Interviewer: How does a small helical protein grip a surface that mixes greasy side chains, exposed backbone and charges of both signs? That is the problem posed by the Inhibitor I9 domain of putative subtilisin-like proteinase 1 from Encephalitozoon cuniculi.

The target sequence: YIVMFDQDPSMDRASMKVLYNMNIHEAQNILRPDESIGIKMTNGFVARMSESTAERMKRHPSVKMVVKDSPV

The starting minibinder, 83 residues: DFEAVFILINEYYFILKILAEAKSLKEFKEYADDYGESLKKLFPLIMRKLKNHPKMRKKFLKKAKKLSKKVKKQYKKLKKEAQ

Predicted starting complex, target first:
Amino acid sequence: YIVMFDQDPSMDRASMKVLYNMNIHEAQNILRPDESIGIKMTNGFVARMSESTAERMKRHPSVKMVVKDSPV
Amino acid sequence: DFEAVFILINEYYFILKILAEAKSLKEFKEYADDYGESLKKLFPLIMRKLKNHPKMRKKFLKKAKKLSKKVKKQYKKLKKEAQ
């Protein structure tokens, strides 16, 4: 799954980094103990997670979208 | 579906652009520390996802190589200016 956070385009990079770190901590609390962030992105992350975890992630107010990383 | 791979591709390009546009050696090193592991993981993931799509894979590699050259050039410039 790919998780993308909401972004304020007027926000400077330092403020975006603080918000990103807060959003990552909140996302880690939604992940199960056996689920972890595999790739950090500039305003989101890639992680292997169950479909039920992905649905919980979608409902978090800071999450803009959750996209399934499926084969093409 | 292609939505996921386009998100990953655009992220890879964006990180390279940030590095190529860094204003100082300190700023460049901070971005490299923040996103270096992300680049290392994104590249093989993108290449694997494009395995059966040779036209898209070639286009990605071409632009990724172009941006990587800009990053190397910027690093050499900033290193020289710092010394």
């Amino acid at each position: 799954y790919i998780v993308m956070f909401d972004q304020d385009p007027s926000m400077d990079r330092a403020s975006m980094k603080v918000l990103y770190n807060m959003n990552i901590h909140e996302a880690q609390n939604i992940l199960r103990p056996d689920e972890s962030i595999g790739i950090k992105m500039t305003n989101g992350f890639v992680a292997r997670m169950s479909e039920s975890t992905a649905e919980r992630m979608k409902r978090h107010p800071s999450v803009k979208m959750v996209v399934k990383d499926s084969p093409v | 579906d292609f939505e996921a791979v386009f998100i990953l591709i655009n992220e890879y390009y964006f990180i390279l652009k940030i590095l190529a546009e860094a204003k100082s050696l300190k700023e460049f090193k901070e971005y490299a520390d923040d996103y270096g592991e992300s680049l290392k993981k994104l590249f093989p993931l993108i290449m694997r996802k494009l395995k059966n799509h040779p036209k898209m894979r070639k286009k990605f590699l071409k632009k990724a190589k172009k941006l990587s050259k800009k990053v190397k050039k910027q690093y050499k410039k900033l290193k020289k200016e710092a010394q």

Designer: The binder lays its first two helices across the target's strands and neighboring loops. Every structure and binding outcome here comes from a prediction model, and none is measured. Each variant edits the incumbent, the best binder so far, and is compared with it.

Interviewer: What does H53N do? This loop histidine rests on target V72.

Designer: Predicted affinity falls. Asparagine finds no lasting contact, and binder F2 also loses target V72. A ring probably covers that valine better than a small amide.

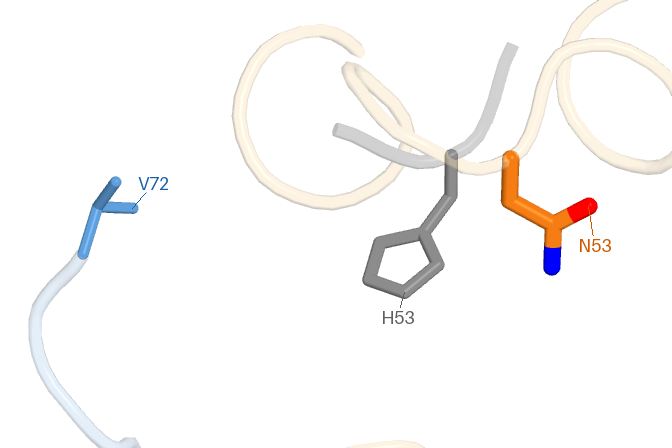
H53N beside target V72, with the old side chain gray, the new one orange and target residues blue. The close-ups each come from a single predicted structure, whose polar contacts are dashed; the text counts only contacts that most of the models share.

Interviewer: And F2W+E3L+E11W+K41Q? In order, the originals touch target V72, V67, M41 and T42, and G38 and I39.

Designer: It is predicted to bind far more weakly. Binder W11 reaches a broader patch, including target I2 and V46, but gives up the glutamate's hydrogen bonds to target T42. Binder Q41 loses the bond to the target's G38 backbone, and W2 only grazes target V72. Any of these losses could contribute.

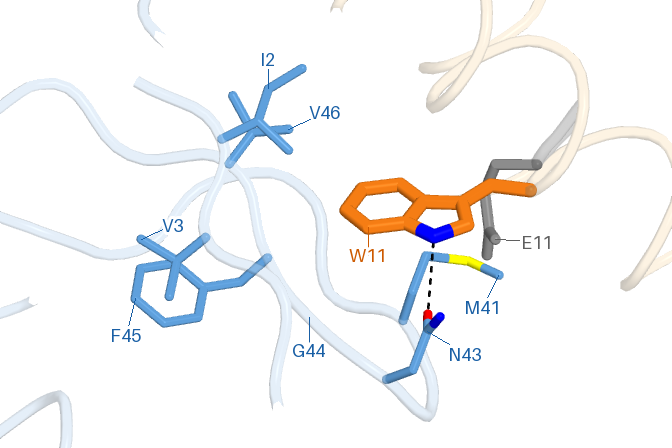
E11W among target I2, M41, N43, G44, F45 and V46.

Interviewer: What about E11F+F14L+L42W+K49W? The first two positions contact target T42, the leucine meets target I39, and the lysine pairs with target D69.

Designer: Predicted affinity falls steeply. The model cannot place the binder reliably, so there are no contacts to explain why.

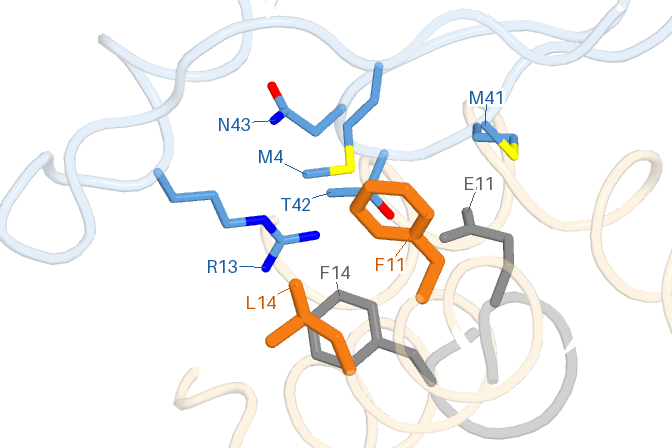
E11F+F14L near target M4, R13, M41, T42 and N43.

Interviewer: Take F14Q alone, where the first helix sets a phenylalanine against target T42.

Designer: Predicted affinity rises slightly, making this the incumbent. Glutamine only brushes target T42, while binder V5 gains contact with target V72. A polar residue may suit this partly polar spot a little better.

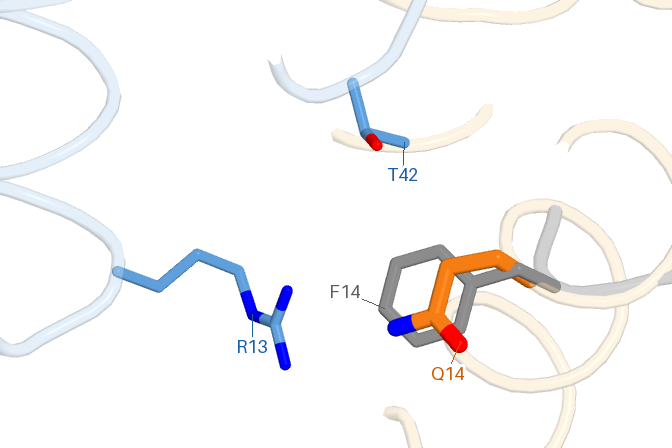
F14Q beside target R13 and T42.

Interviewer: How does H53F fare, again replacing the histidine on target V72?

Designer: Predicted affinity is about unchanged, so histidine stays. Phenylalanine covers the same valine, which fits the idea that the ring matters more than its nitrogens.

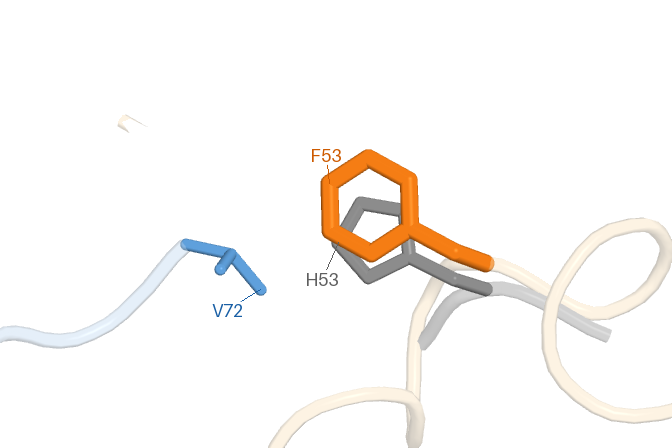
H53F next to target V72.

Interviewer: What of D1S+I18Y? The terminal aspartate skims target S70, P71 and V72, and the first-helix isoleucine leans on target R13.

Designer: It ties with the incumbent in silico and is not kept. Binder S1 forms backbone hydrogen bonds with target S70 and P71, and Y18 touches target R13 and T42. Losses elsewhere, such as binder I7 leaving target I2, may offset this.

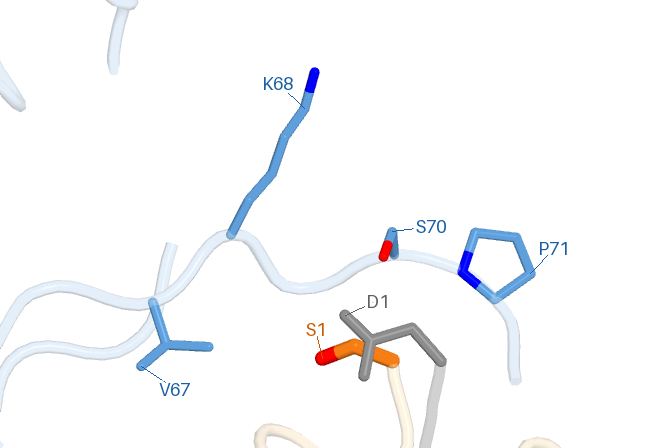
D1S near target V67, K68, S70 and P71.

Interviewer: And D1S+I18L, replacing the same two residues?

Designer: Again predicted affinity holds level, and the incumbent stays. Serine makes the same backbone bonds, while leucine lets go of target R13, which pairs with binder E27 and E30. New contacts need not add up to a gain.

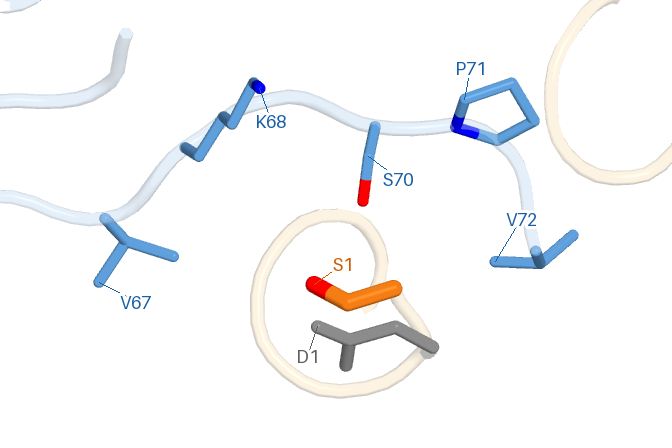
D1S alongside target S70, P71 and V72.

Interviewer: Consider E3K+E11Q+Q14N+I18L. These first-helix positions lie, in order, by target V67, M41 and T42, T42 again, and R13.

Designer: There is little change in silico, so nothing carries forward. Binder K3 still touches target V67, and Q11 preserves the hydrogen bonds to target T42. That suggests those bonds do not require a negative charge.

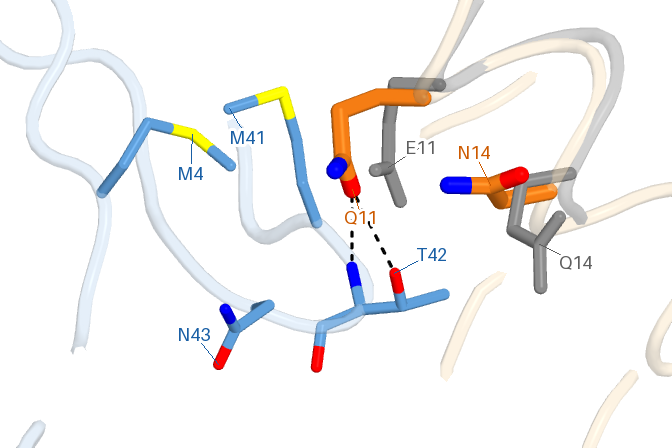
E11Q+Q14N with target M4, M41, T42 and N43.

Interviewer: What happens with F2L+M47L? The phenylalanine sits on target V72, while the methionine has no regular target partner.

Designer: The variant is predicted to bind much more weakly. Neither leucine holds the target, and binder V5 and H53 also lose target V72. The phenylalanine may organize that hydrophobic cluster, though M47L could be disturbing the binder itself.

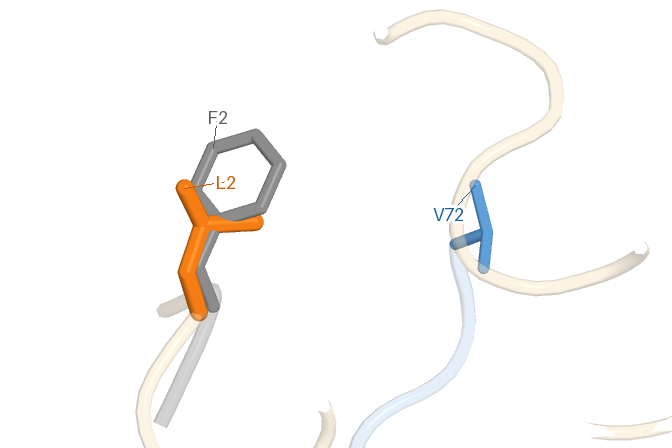
F2L beside target V72.

Interviewer: How about D1S+E11D? The aspartate skims the target's tail, and the glutamate hydrogen-bonds to the side chain and backbone of target T42.

Designer: This is predicted to bind more tightly and becomes the incumbent. Binder S1 bonds to the tail's backbone, D11 keeps the glutamate's contacts, and Q14 settles against target T42. The shorter acid may draw the helix closer.

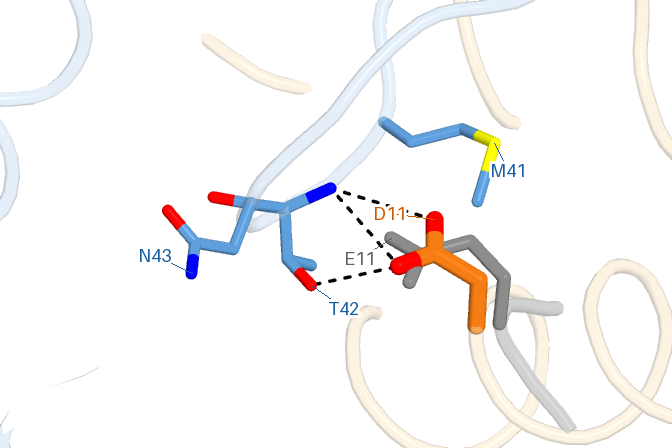
E11D with target M41, T42 and N43.

Interviewer: And L8H+K41W? The leucine touches target I2. The second-helix lysine lies on target I39 and bonds to the backbone of target G38.

Designer: It underperforms badly in silico. Histidine adds a hydrogen bond to target D69 and tryptophan reaches target V46, but the backbone bond disappears and binder L42 loses target I39. Crowding by tryptophan, or a polar ring against isoleucine, could be responsible.

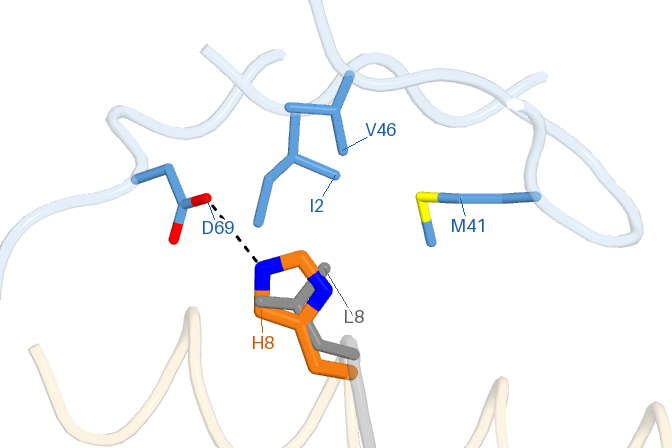
L8H among target I2, M41, V46 and D69.

Interviewer: What does I18Y do by itself, replacing the isoleucine on target R13?

Designer: Predicted affinity falls. Tyrosine lies against target T42 instead, and target R13 pairs with binder E27 and E30. Those contacts do not clearly explain the decline.

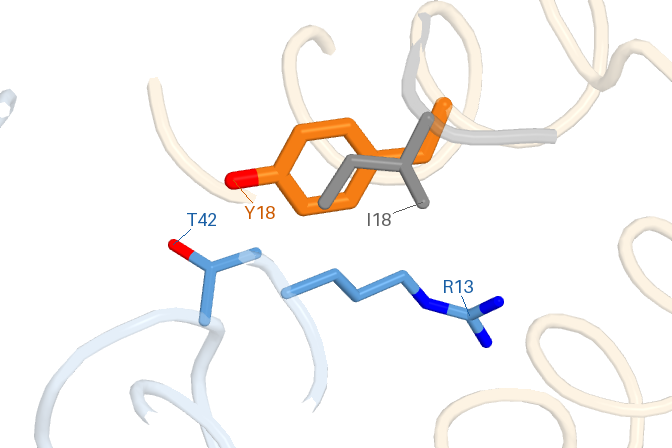
I18Y near target R13 and T42.

Interviewer: And D11E alone, lengthening the acid that bonds to target T42?

Designer: It is predicted to bind more weakly, so aspartate stays. The hydrogen bonds survive, but binder Q14 loses target T42 and binder V5 loses target V72. This isolates position 11: with the same charge, an extra methylene probably changes how the helix sits.

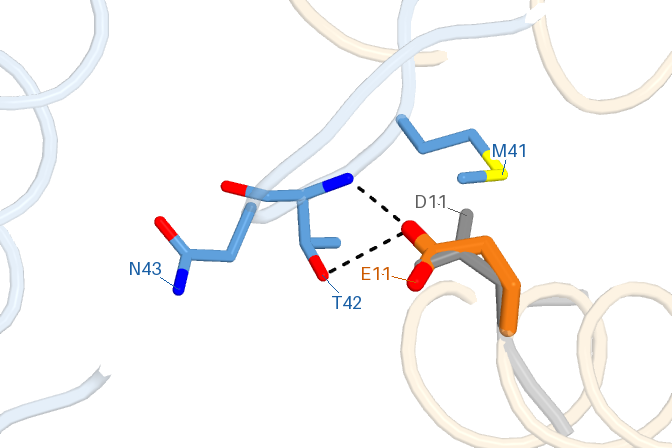
D11E with target M41, T42 and N43.

Interviewer: What about A4S+Q14K+D34Y+L67V? The alanine hardly meets the target, the glutamine touches target T42, the aspartate pairs with target K17, and the third-helix leucine has no steady target partner.

Designer: That underperforms in silico. Binder Y34 contacts target K17, N21 and K40 but cannot form the salt bridge, while K14 stays on target T42. Losing the charge pair is a plausible cause, though no edit is isolated.

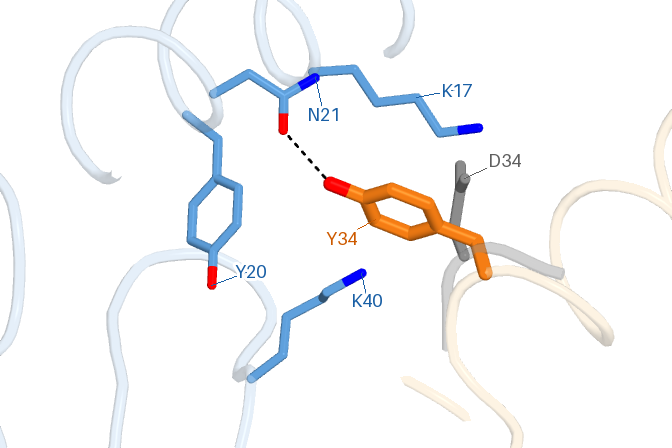
D34Y among target K17, Y20, N21 and K40.

Interviewer: Take Y13F+I18Y+L45K+M47K. The isoleucine rests on target R13, the second-helix leucine grazes target I39, and the other two make no lasting target contact.

Designer: Predicted affinity rises, and all four edits enter the incumbent. Binder K45 forms a salt bridge with target D69, Y18 meets target T42, and F13 and K47 stay off the interface. The new charge pair is the likeliest contributor, since I18Y alone is unfavorable, but that remains an inference.

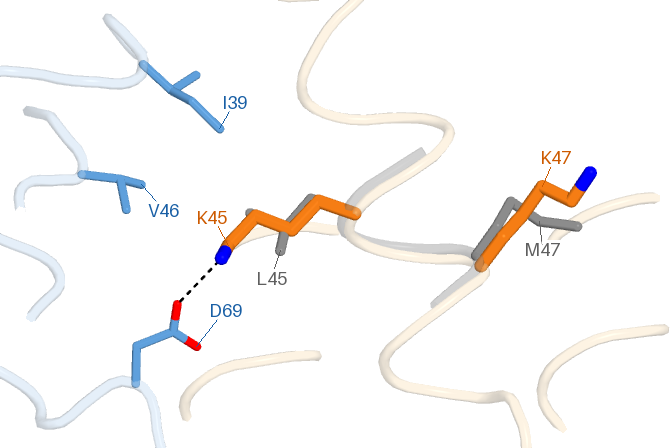
L45K+M47K with target I39, V46 and D69.

Interviewer: How does S1D+D11E+K40I+K45L fare? Binder S1 bonds to the target's tail, D11 to target T42 and K45 to target D69, while binder K40 has no regular target partner.

Designer: Predicted affinity falls sharply. The tail hydrogen bonds and the lysine's salt bridge vanish, although glutamate still bonds to target T42. Three edits undo earlier changes, and their costs probably accumulate.

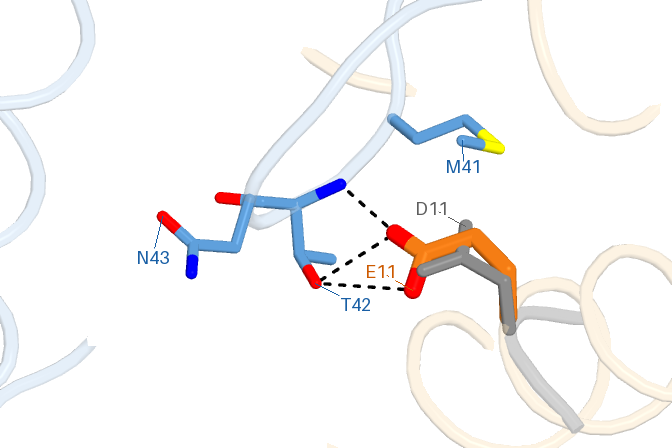
D11E beside target M41, T42 and N43.

Interviewer: And Y18L+A20I+D34Y+Y35F? Both original tyrosines touch target T42, the aspartate pairs with target K17, and the alanine is off the interface.

Designer: The model predicts weaker binding. Binder L18 makes only glancing contact, F35 covers target M41 and T42, and Y34 hydrogen-bonds to target Y20. Both variants containing D34Y sacrifice its salt bridge, which hints that an acid belongs there.

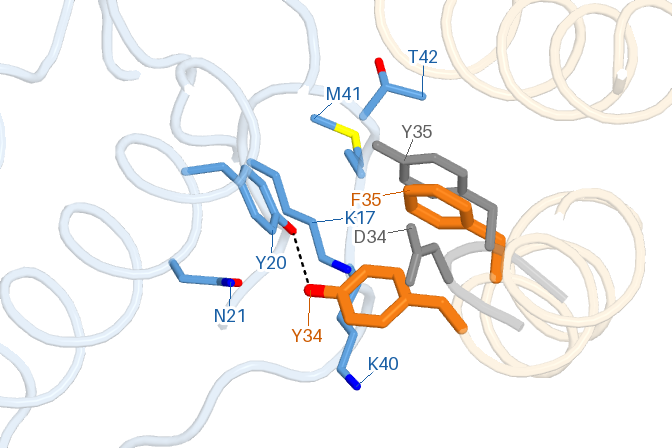
D34Y+Y35F near target K17, Y20, K40, M41 and T42.

Interviewer: What of K41Q+K45I? The first lysine contacts target G38 and I39, and the second pairs with target D69.

Designer: It underperforms by a wide margin in silico. Glutamine retains both partners, but isoleucine merely brushes target I39, and binder K49 loses its bond to target S70. The missing salt bridge is a likely cause, though removing either positive charge could matter.

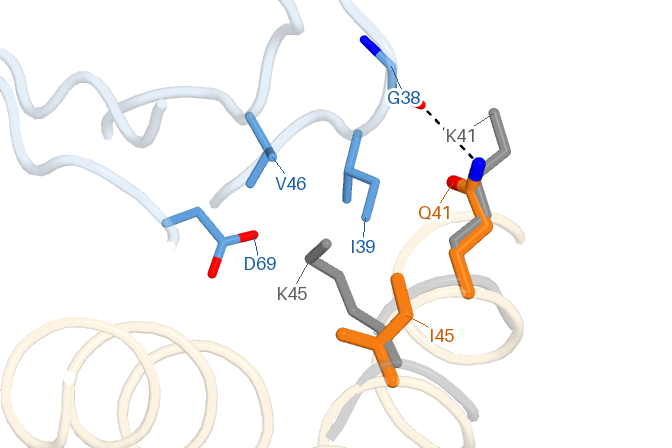
K41Q+K45I with target G38, I39, V46 and D69.

Interviewer: What does Q14K+Y31E do? The glutamine now only skims target T42, and the second-helix tyrosine lies against target R13 and hydrogen-bonds to it.

Designer: It is predicted to bind more tightly and takes over as incumbent. Binder E31 forms salt bridges with target R13 and K17, K14 rests on target T42, and Y18 gains target R13. An acid plausibly suits those neighboring positive charges, but the two edits are not separated.

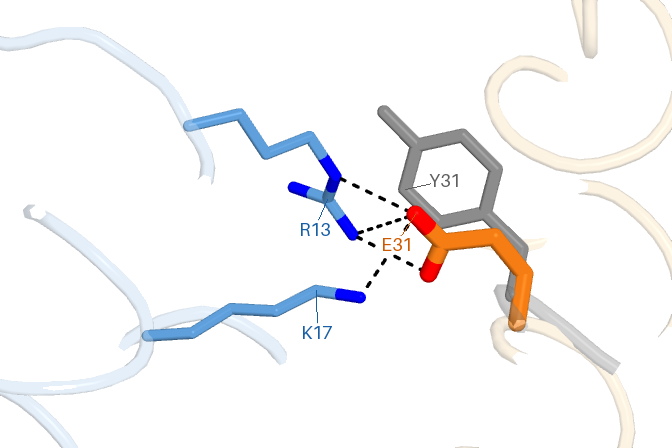
Y31E beside target R13 and K17.

Interviewer: Which design comes out best overall?

Designer: This incumbent, carrying D1S+E11D+Y13F+F14K+I18Y+Y31E+L45K+M47K. It far outperforms the start in silico, and its interface is modelled with confidence.

Its sequence: SFEAVFILINDYFKILKYLAEAKSLKEFKEEADDYGESLKKLFPKIKRKLKNHPKMRKKFLKKAKKLSKKVKKQYKKLKKEAQ

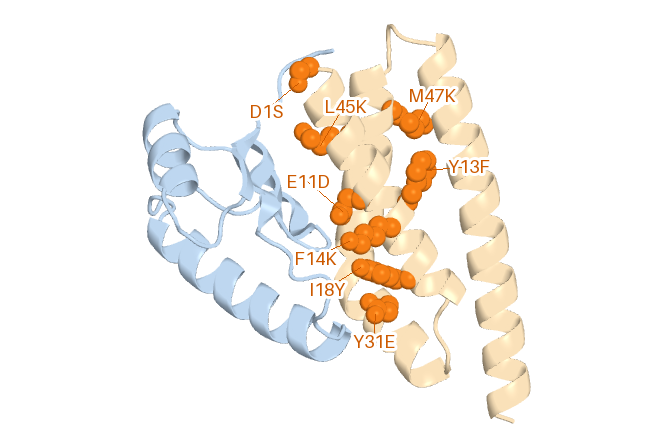
The final complex, with the target pale blue, the binder pale orange and side chains that differ from the start as orange spheres.

Interviewer: So what does this target want from a binder?

Designer: The predictions favor a short hydrogen-bonding side chain at binder position 11, facing target T42. Aspartate over glutamate is directly supported by a single edit. They also favor matched charges along the second helix: acids at 31 and 34 for target R13 and K17, and lysines at 45 and 49 for target D69, though that evidence comes from combined edits.

The favored design surrounds target V72 with rings at binder positions 2 and 53, and keeps aliphatic residues at 7, 8 and 42 against the target's hydrophobic strands. Binder S1, S38 and K41 hydrogen-bond to exposed target backbone.

The predictions argue against a small amide at binder position 53 and, less directly, against shrinking F2, putting bulky aromatics at 11 or 41, or trading the salt bridges at 34 and 45 for uncharged bulk. On this surface, touching more target residues seems to count for less than giving each a chemically suitable partner.